The starting design was an antibody Fv that sat against large ribosomal subunit protein uL23 from Anaeromyxobacter dehalogenans, using both variable domains. All structures and binding effects described here were computed, and none was measured in an experiment.

Target sequence: MNLAVQDVVKRPLITEKAERAREASRQYAFEVHRDATKIQVKQAVEKLFNVHVLDVRTAIARGKNKRVGRNVGRRPNWKKAYVTLKEGDTIALFEGT

Starting design: VH: QVQLQESGPGLVKPSETLSLTCTVSGFSVSGADWHWVRQAPGKGLEWLGVIEDDGNTEYNTPFTSRLTISVDTSKNQFSLKLSSVTAADTAVYYCAREDLYVIRHWGQGTLVTVSS VL: EIVLTQSPDFQSVTPKEKVTITCRASQSAYLFLHWYQQKPDQSPKLLIKHADYLLSGIPSRFSGSGSGTDFTLTINSLEAEDAATYYCQQNLLDPWTFGQGTKLEIK

The two are predicted to dock like this:
Amino acid sequence: MNLAVQDVVKRPLITEKAERAREASRQYAFEVHRDATKIQVKQAVEKLFNVHVLDVRTAIARGKNKRVGRNVGRRPNWKKAYVTLKEGDTIALFEGT
Amino acid sequence: QVQLQESGPGLVKPSETLSLTCTVSGFSVSGADWHWVRQAPGKGLEWLGVIEDDGNTEYNTPFTSRLTISVDTSKNQFSLKLSSVTAADTAVYYCAREDLYVIRHWGQGTLVTVSS
Amino acid sequence: EIVLTQSPDFQSVTPKEKVTITCRASQSAYLFLHWYQQKPDQSPKLLIKHADYLLSGIPSRFSGSGSGTDFTLTINSLEAEDAATYYCQQNLLDPWTFGQGTKLEIK
């Protein structure tokens, strides 16, 4: 799918798991469009955050089924991206410790 | 094409629960992230929260103890409950649909007055 | 929390003039800043997303610029129907926040 750069990255993920990945291997985590390719993620992160991306890993994340009374909601698909930056590049948002 | 319509009581007594429903037409409620935003008379917009397509919710800090957003897929609706209301909760309440990560489609809004 | 401060709060303007509205973020929002128009007695309408991306169907007299902490909405040649309140909004960090609004009136 040909996504515009502004439509690829939904938000940064600042969680304990994402922080651990950043500390262990300098990976920065993002929620991205489910149809985004690794190339599109690289281009979007580079533009949006003014950094150089060396590598992108993606995973499909599935929310737990929600139960409201006897109903079970649809299981959404969303995509995580873990992005490795060039040495010296950082995204200050993730350094809030 | 996507149409959103808020419904619910226009008057709520202090300390009671404000309850609103957004009826979604032209799109499945299960396929998007849904927001509530309010606007006190003569004031600016205030984001209340979101329910995401996986059922996860995020609420604005002042509302974390009072606000519940939920989805009813059988009726193609999502709803807002705000407990323990005061006059400060008098506002026009908008439901809204997120599209490509920004709020794109808004309901018409419904005025809720909190008064004795 | 990212606080957005708009300037000015209110402006009375003559048709055909250029209007600029600024939005300043308390910390960098990068490009995650969006602009809405709200006409009297209407719901808000998205004009521009990600600082400078003009949505389809929005007149080309509207434009946006900026990144980080300083953003600008420009109406190049004001039309009478542009009398409205304009809000900036960020969604980089939770909670999502709006600026306080800038009301434009026609002289």
């Amino acid at each position: 799918m040909n996504l515009a750069v502004q439509d690829v990255v939904k938000r940064p993920l600042i969680t304990e798991k994402a922080e651990r990945a950043r500390e262990a291997s300098r990976q920065y985590a993002f929620e991205v469009h489910r149809d985004a390719t690794k190339i599109q993620v690289k281009q979007a992160v580079e533009k949006l955050f003014n950094v150089h991306v060396l590598d992108v890993r993606t995973a499909i994340a599935r929310g737990k089924n929600k139960r409201v009374g006897r109903n079970v909601g649809r299981r959404p698909n969303w995509k995580k991206a873990y992005v490795t930056l060039k040495e010296g590049d950082t995204i200050a948002l993730f350094e809030g410790t | 094409q996507v149409q959103l319509q808020e419904s619910g009581p226009g008057l709520v007594k202090p300390s009671e629960t404000l309850s609103l429903t957004c009826t979604v037409s032209g799109f499945s409620v299960s396929g998007a992230d849904w927001h509530w935003v309010r606007q006190a008379p003569g004031k600016g917009l205030e984001w209340l929260g979101v329910i995401e397509d996986d059922g996860n919710t995020e609420y604005n800090t002042p509302f974390t103890s009072r606000l519940t957003i939920s989805v009813d897929t059988s009726k193609n609706q999502f709803s807002l409950k705000l407990s323990s209301v005061t006059a400060a909760d008098t506002a026009v309440y908008y439901c809204a649909r997120e599209d490509l990560y920004v709020i794109r489609h808004w309901g018409q809004g419904t005025l809720v007055t909190v008064s004795s | 929390e990212i606080v957005l401060t708009q300037s000015p709060d209110f402006q009375s303007v003559t048709p055909k003039e250029k209007v600029t509205i600024t939005c300043r973020a308390s910390q960098s929002a990068y490009l995650f800043l969006h602009w809405y128009q709200q006409k009297p007695d209407q719901s808000p309408k998205l004009l521009i997303k990600h600082a400078d991306y003009l949505l389809s169907g929005i007149p080309s007299r509207f434009s946006g610029s900026g990144s980080g902490t300083d953003f600008t909405l420009t109406i190049n040649s004001l039309e009478a129907e542009d009398a409205a309140t304009y809000y900036c909004q960020q969604n980089l960090l939770d909670p999502w926040t709006f600026g306080q609004g800038t009301k434009l009136e026609i002289k």

Residues are numbered sequentially along each chain, not by an antibody scheme. Heavy-chain Asp33 and Glu52 formed salt bridges with a basic target strand, and heavy-chain Tyr101 lay alongside. Light-chain Tyr30, Leu31, Phe32, Leu92 and Leu93 covered a hydrophobic patch around the target's helical Leu48, Phe49 and Leu93. Each trial was compared with the reference, meaning the best design up to that point.

The first trial put aspartate in place of light-chain Tyr53, which rested against target Gln6. With this replacement included, the binder was predicted to underperform the reference. No reliable binding pose emerged, though a small charged group probably substituted poorly for the ring.

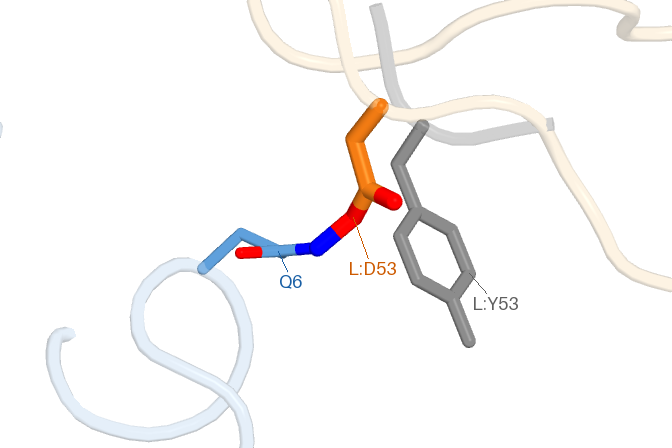
Aspartate (orange) in place of light-chain Tyr53 (gray), with target Gln6 (blue). In every panel, a dashed line is a polar contact in that particular model; the text counts only contacts that most of the models share.

The next trial combined aspartate in place of heavy-chain Glu52, which paired with target Lys10 and Arg11, and glutamate in place of heavy-chain Asp53, which touched target Pro76. In the modelled complex, the pair reduced affinity. The pose was uncertain, and this trial could not separate the two effects.

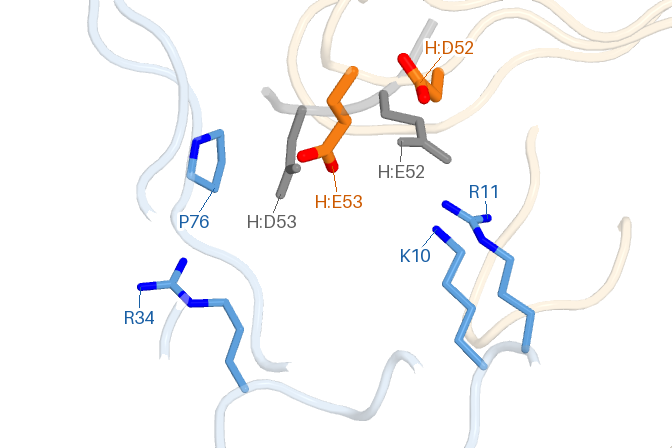
Aspartate and glutamate in place of heavy-chain Glu52 and Asp53, with target Lys10, Arg11, Arg34 and Pro76.

Phenylalanine was tried in place of light-chain Tyr30, which lay against target Phe49 and Ile91. After this replacement, the binder was expected to hold the target more loosely than the reference did. Its placement was unresolved, and the starting contacts did not explain why losing a hydroxyl mattered.

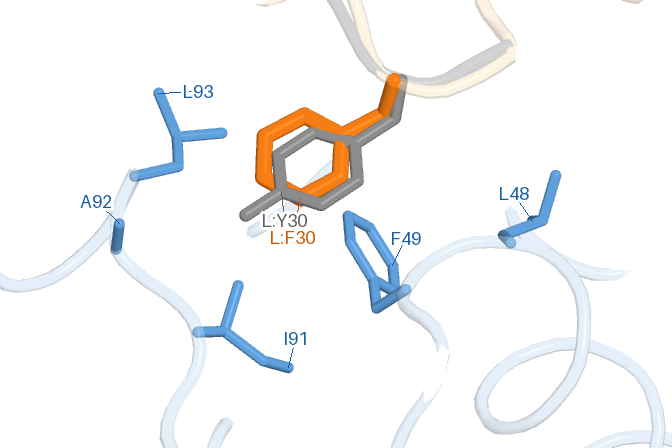
Phenylalanine in place of light-chain Tyr30, with target Leu48, Phe49, Ile91, Ala92 and Leu93.

Leucine then went in place of light-chain Tyr53, beside target Gln6. Carrying it, the binder formed a weaker predicted interaction than the reference. No dependable pose was found, but the result suggested that hydrophobicity alone could not stand in for tyrosine.

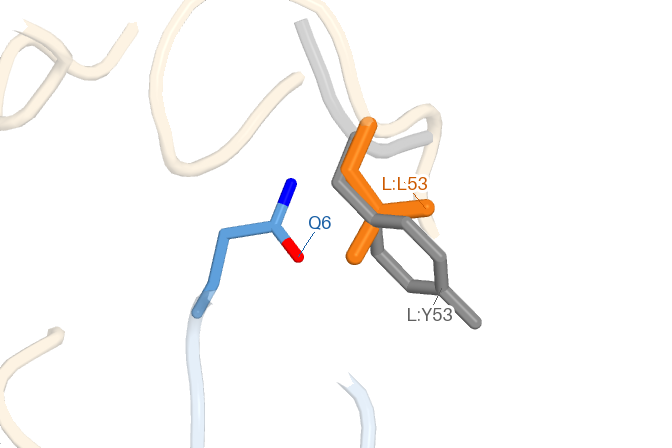
Leucine in place of light-chain Tyr53, with target Gln6.

Aspartate in place of heavy-chain Glu52, the partner of target Lys10 and Arg11, was next tried alone. With it, the binder was predicted to fall behind the reference. The geometry remained uncertain; since the charge was unchanged, the shorter side chain may have lacked the reach for those salt bridges.

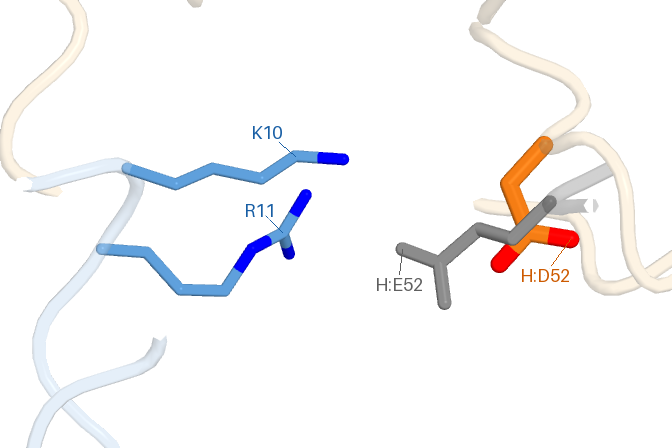
Aspartate in place of heavy-chain Glu52, with target Lys10 and Arg11.

Another trial put threonine in place of heavy-chain Asp53, which leaned on target Pro76. This greatly enhanced the computed affinity, and the variant became the reference. Thr53 made a hydrogen bond through its backbone to target Arg75, so the side chain may have helped indirectly, by changing how the loop sat.

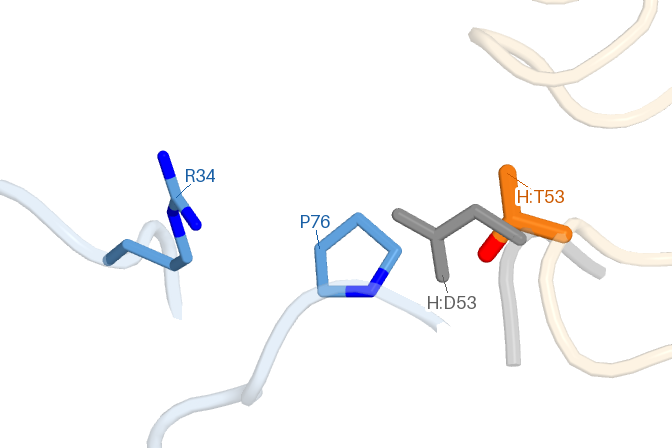
Threonine in place of heavy-chain Asp53, with target Arg34 and Pro76.

Valine went in place of light-chain Leu31, which contacted Lys47 and Leu48 on a target helix. Afterwards, the binder's predicted hold was far looser than that of the reference. No pose could be assigned with confidence, but valine was plausibly too short to meet the helix.

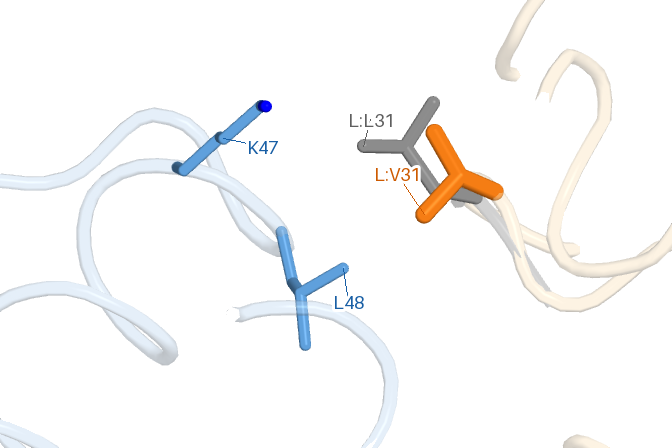
Valine in place of light-chain Leu31, with target Lys47 and Leu48.

Isoleucine in place of light-chain Leu31, at the same helix, was paired with phenylalanine in place of light-chain Leu93, which touched the target's own Leu93. Carrying both, the binder formed a much weaker modelled interaction than the reference. The pose was unsettled. Altered branching or added bulk could have spoiled the fit, though neither replacement was tested alone.

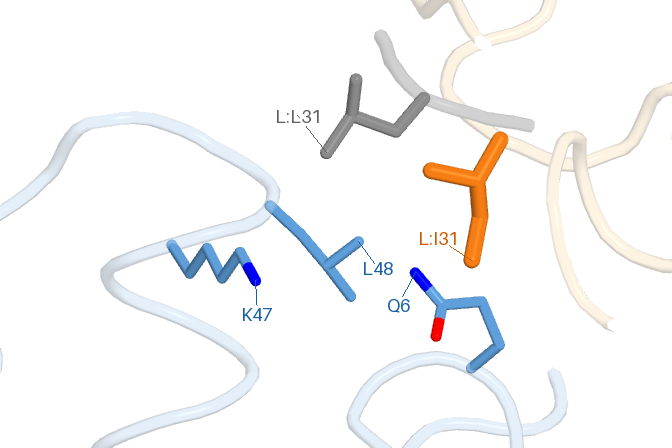
Isoleucine in place of light-chain Leu31, with target Gln6, Lys47 and Leu48.

Aspartate in place of light-chain Tyr53, still against target Gln6, was tried again with heavy-chain Thr53 present. With it included, the binder was predicted to underperform the reference by a wide margin. The aspartate lay close to target Asp7, so repulsion may have compounded the loss of the ring.

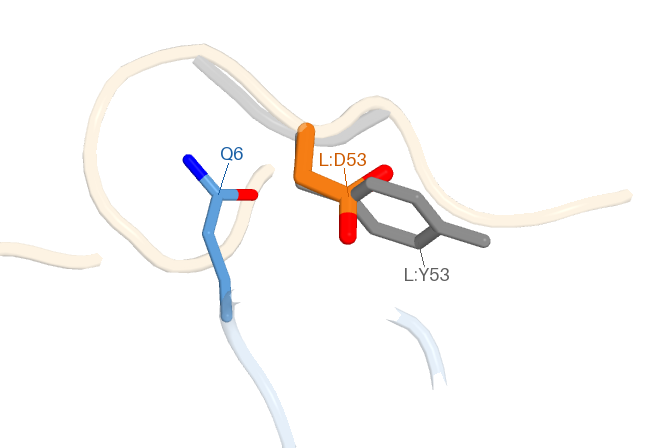
Aspartate in place of light-chain Tyr53, shown with target Gln6.

Serine went in place of heavy-chain Gly55, which only grazed target Arg75. In the computed complex, the replacement was roughly affinity-neutral, and it was not kept. Serine hydrogen-bonded to that arginine, a gain perhaps offset by the cost of shedding water or losing glycine's backbone freedom.

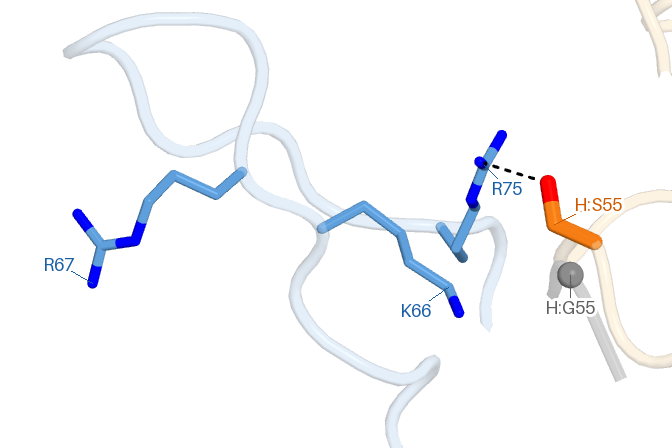
Serine in place of heavy-chain Gly55, with target Lys66, Arg67 and Arg75.

The following trial put aspartate in place of light-chain Leu92, which nestled against target Pro12 and Leu93. After the replacement, the binder was expected to grip far more loosely than the reference. It had no trustworthy pose, but burying a charge against nonpolar residues would likely be costly.

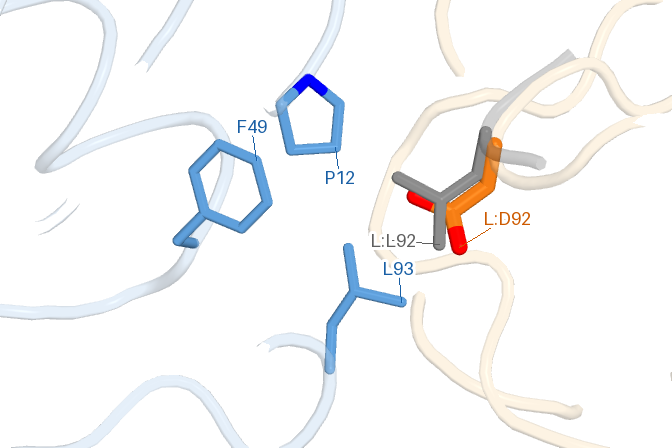
Aspartate in place of light-chain Leu92, overlaid on the reference pose with target Pro12, Phe49 and Leu93.

Aspartate was also tried in place of heavy-chain Tyr101, which pressed against target Val9 and Lys10 and hydrogen-bonded to the backbone of target His33. Carrying it, the binder made a far weaker predicted interaction than the reference. New contacts could not be established, though losing the ring's broad surface was a likely cause.

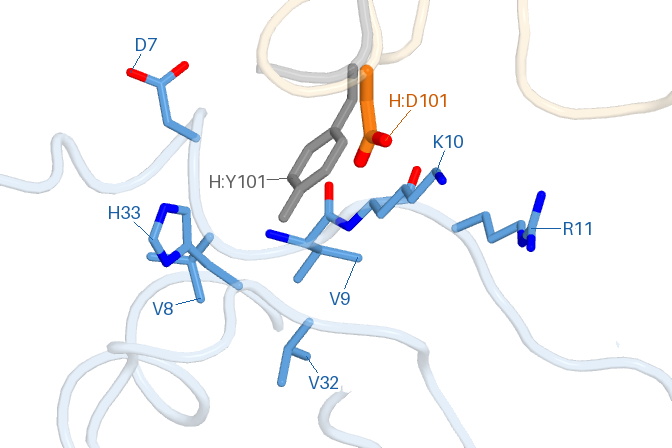
Aspartate in place of heavy-chain Tyr101, overlaid on the reference pose with target residues including Asp7, Val9, Lys10 and His33.

One trial combined glutamate in place of heavy-chain Thr53, whose backbone bonded to target Arg75, with glycine in place of heavy-chain Asp54, which touched target Lys64 and Arg75. With both included, the binder was predicted to outbind the reference, and both were carried forward. Glu53 met target Pro76, while Gly54 brushed target Lys66, Arg74, Arg75 and Pro76. Heavy-chain Asn56 and the backbone of heavy-chain Gly55 gained hydrogen bonds to target Lys66. The loop may have settled into a better shape, but neither replacement could be credited separately.

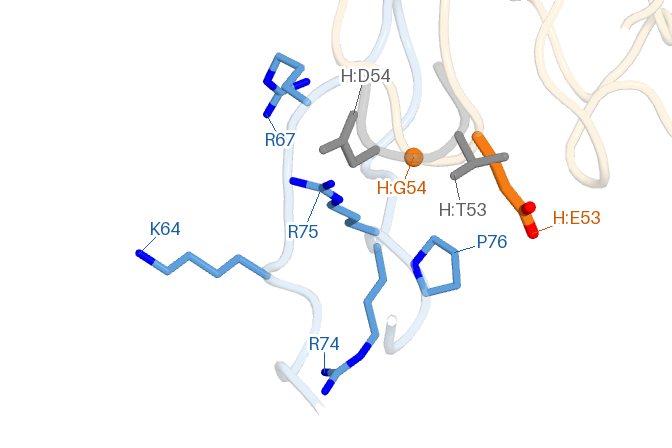
Glutamate and glycine in place of heavy-chain Thr53 and Asp54, with target Lys64, Arg67, Arg74, Arg75 and Pro76.

Phenylalanine went in place of heavy-chain Tyr101, which in this reference rested on target Val9 and Lys10. The replacement lowered the modelled affinity. The ring kept both contacts and also reached target Asp7 and His33, so the contacts did not explain the apparent preference for the hydroxyl.

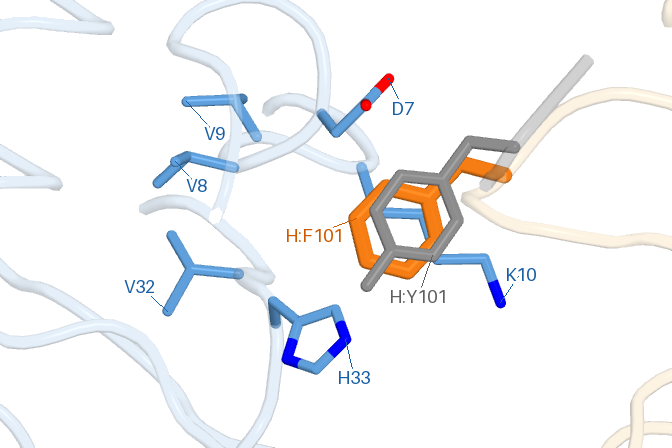
Phenylalanine in place of heavy-chain Tyr101, with target residues including Asp7, Val9, Lys10 and His33.

Arginine was next put in place of heavy-chain Tyr101, over target Val9 and Lys10. After this replacement, the binder was predicted to hold on less tightly than the reference. Arginine lay along target Lys10 and bonded to its backbone, and the backbone of heavy-chain Val71 gained a hydrogen bond to target Asn71. However, heavy-chain Asp33 lost its salt bridge to target Lys10, and heavy-chain Gly55 its bond to target Lys66. A long cation beside the basic strand may have shifted the interface.

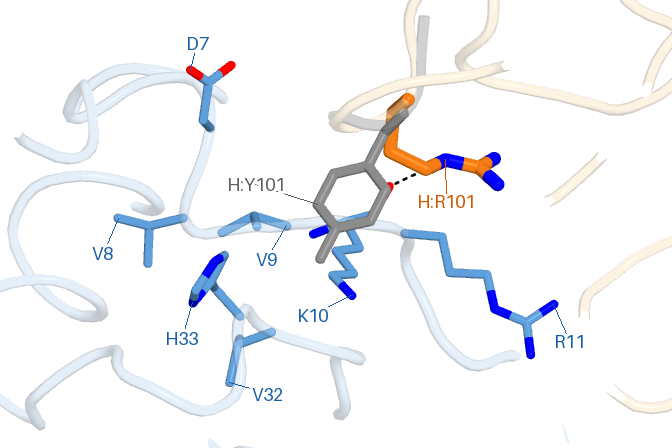
Arginine in place of heavy-chain Tyr101, with target residues including Val9, Lys10, Arg11 and His33.

Aspartate in place of light-chain Tyr53, the neighbor of target Gln6, was then tried alongside heavy-chain Glu53 and Gly54. Carrying it, the binder formed a much weaker computed interaction than the reference. The aspartate found no lasting partner on the target, again suggesting that tyrosine's packing mattered.

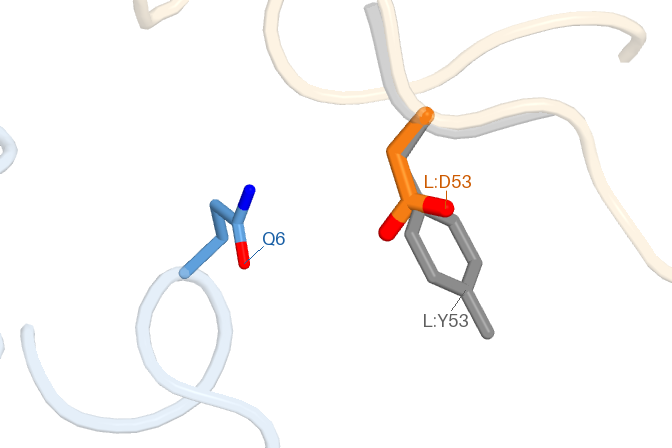
Aspartate in place of light-chain Tyr53, drawn with target Gln6.

Phenylalanine went in place of light-chain Asp94, which had no consistent contact with the target. With it included, the binder was predicted to outbind the reference, and the replacement was kept. The ring only skimmed target Arg11, but light-chain Tyr30 gained packing against target Leu93 and a hydrogen bond to its backbone. The benefit may therefore have come from better seating of the light chain.

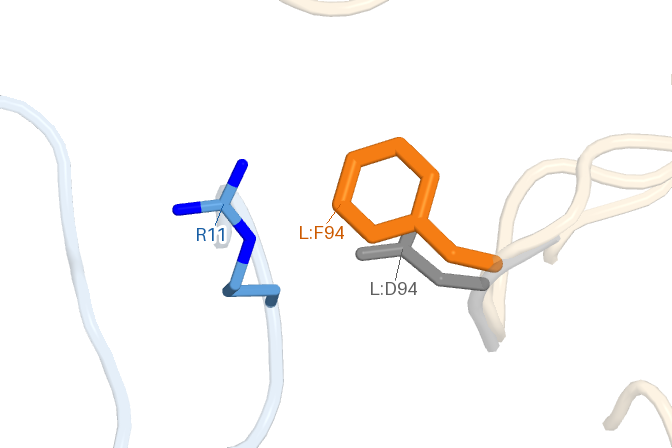
Phenylalanine in place of light-chain Asp94, with target Arg11.

This variant was the best overall, with a confidently modelled interface and far better predicted binding than the start. It carried glutamate and glycine in place of heavy-chain Asp53 and Asp54, and phenylalanine in place of light-chain Asp94.

Final design: VH: QVQLQESGPGLVKPSETLSLTCTVSGFSVSGADWHWVRQAPGKGLEWLGVIEEGGNTEYNTPFTSRLTISVDTSKNQFSLKLSSVTAADTAVYYCAREDLYVIRHWGQGTLVTVSS VL: EIVLTQSPDFQSVTPKEKVTITCRASQSAYLFLHWYQQKPDQSPKLLIKHADYLLSGIPSRFSGSGSGTDFTLTINSLEAEDAATYYCQQNLLFPWTFGQGTKLEIK

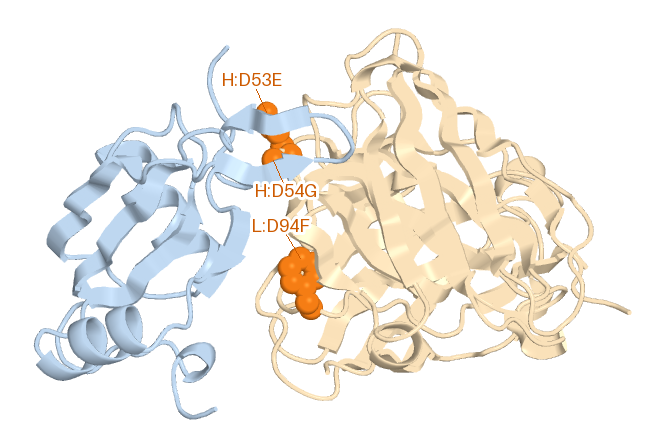
The final complex, with the target in pale blue, the binder in pale orange and the side chains that differ from the start as orange spheres.

On the heavy chain, the predictions favored acids facing target Lys10 and Arg11, with Asp33 present throughout and glutamate preferred at position 52. Tyrosine suited position 101 better than phenylalanine, arginine or aspartate did. Heavy-chain Glu53 and Gly54 were favored together, in a loop that hydrogen-bonded to target Lys66 and Arg75.

On the light chain, the predictions favored leucines at positions 31 and 92 against the hydrophobic patch, phenylalanine over aspartate at 94, and tyrosines at 30 and 53. The former tyrosine bonded to the backbone of target Ala92 and Leu93 in the final model, and the latter covered target Gln6. The changes they disfavored were shortening side chains that already made these contacts, removing the hydroxyl of light-chain Tyr30 or heavy-chain Tyr101, and placing aspartate against nonpolar surface or near target Asp7.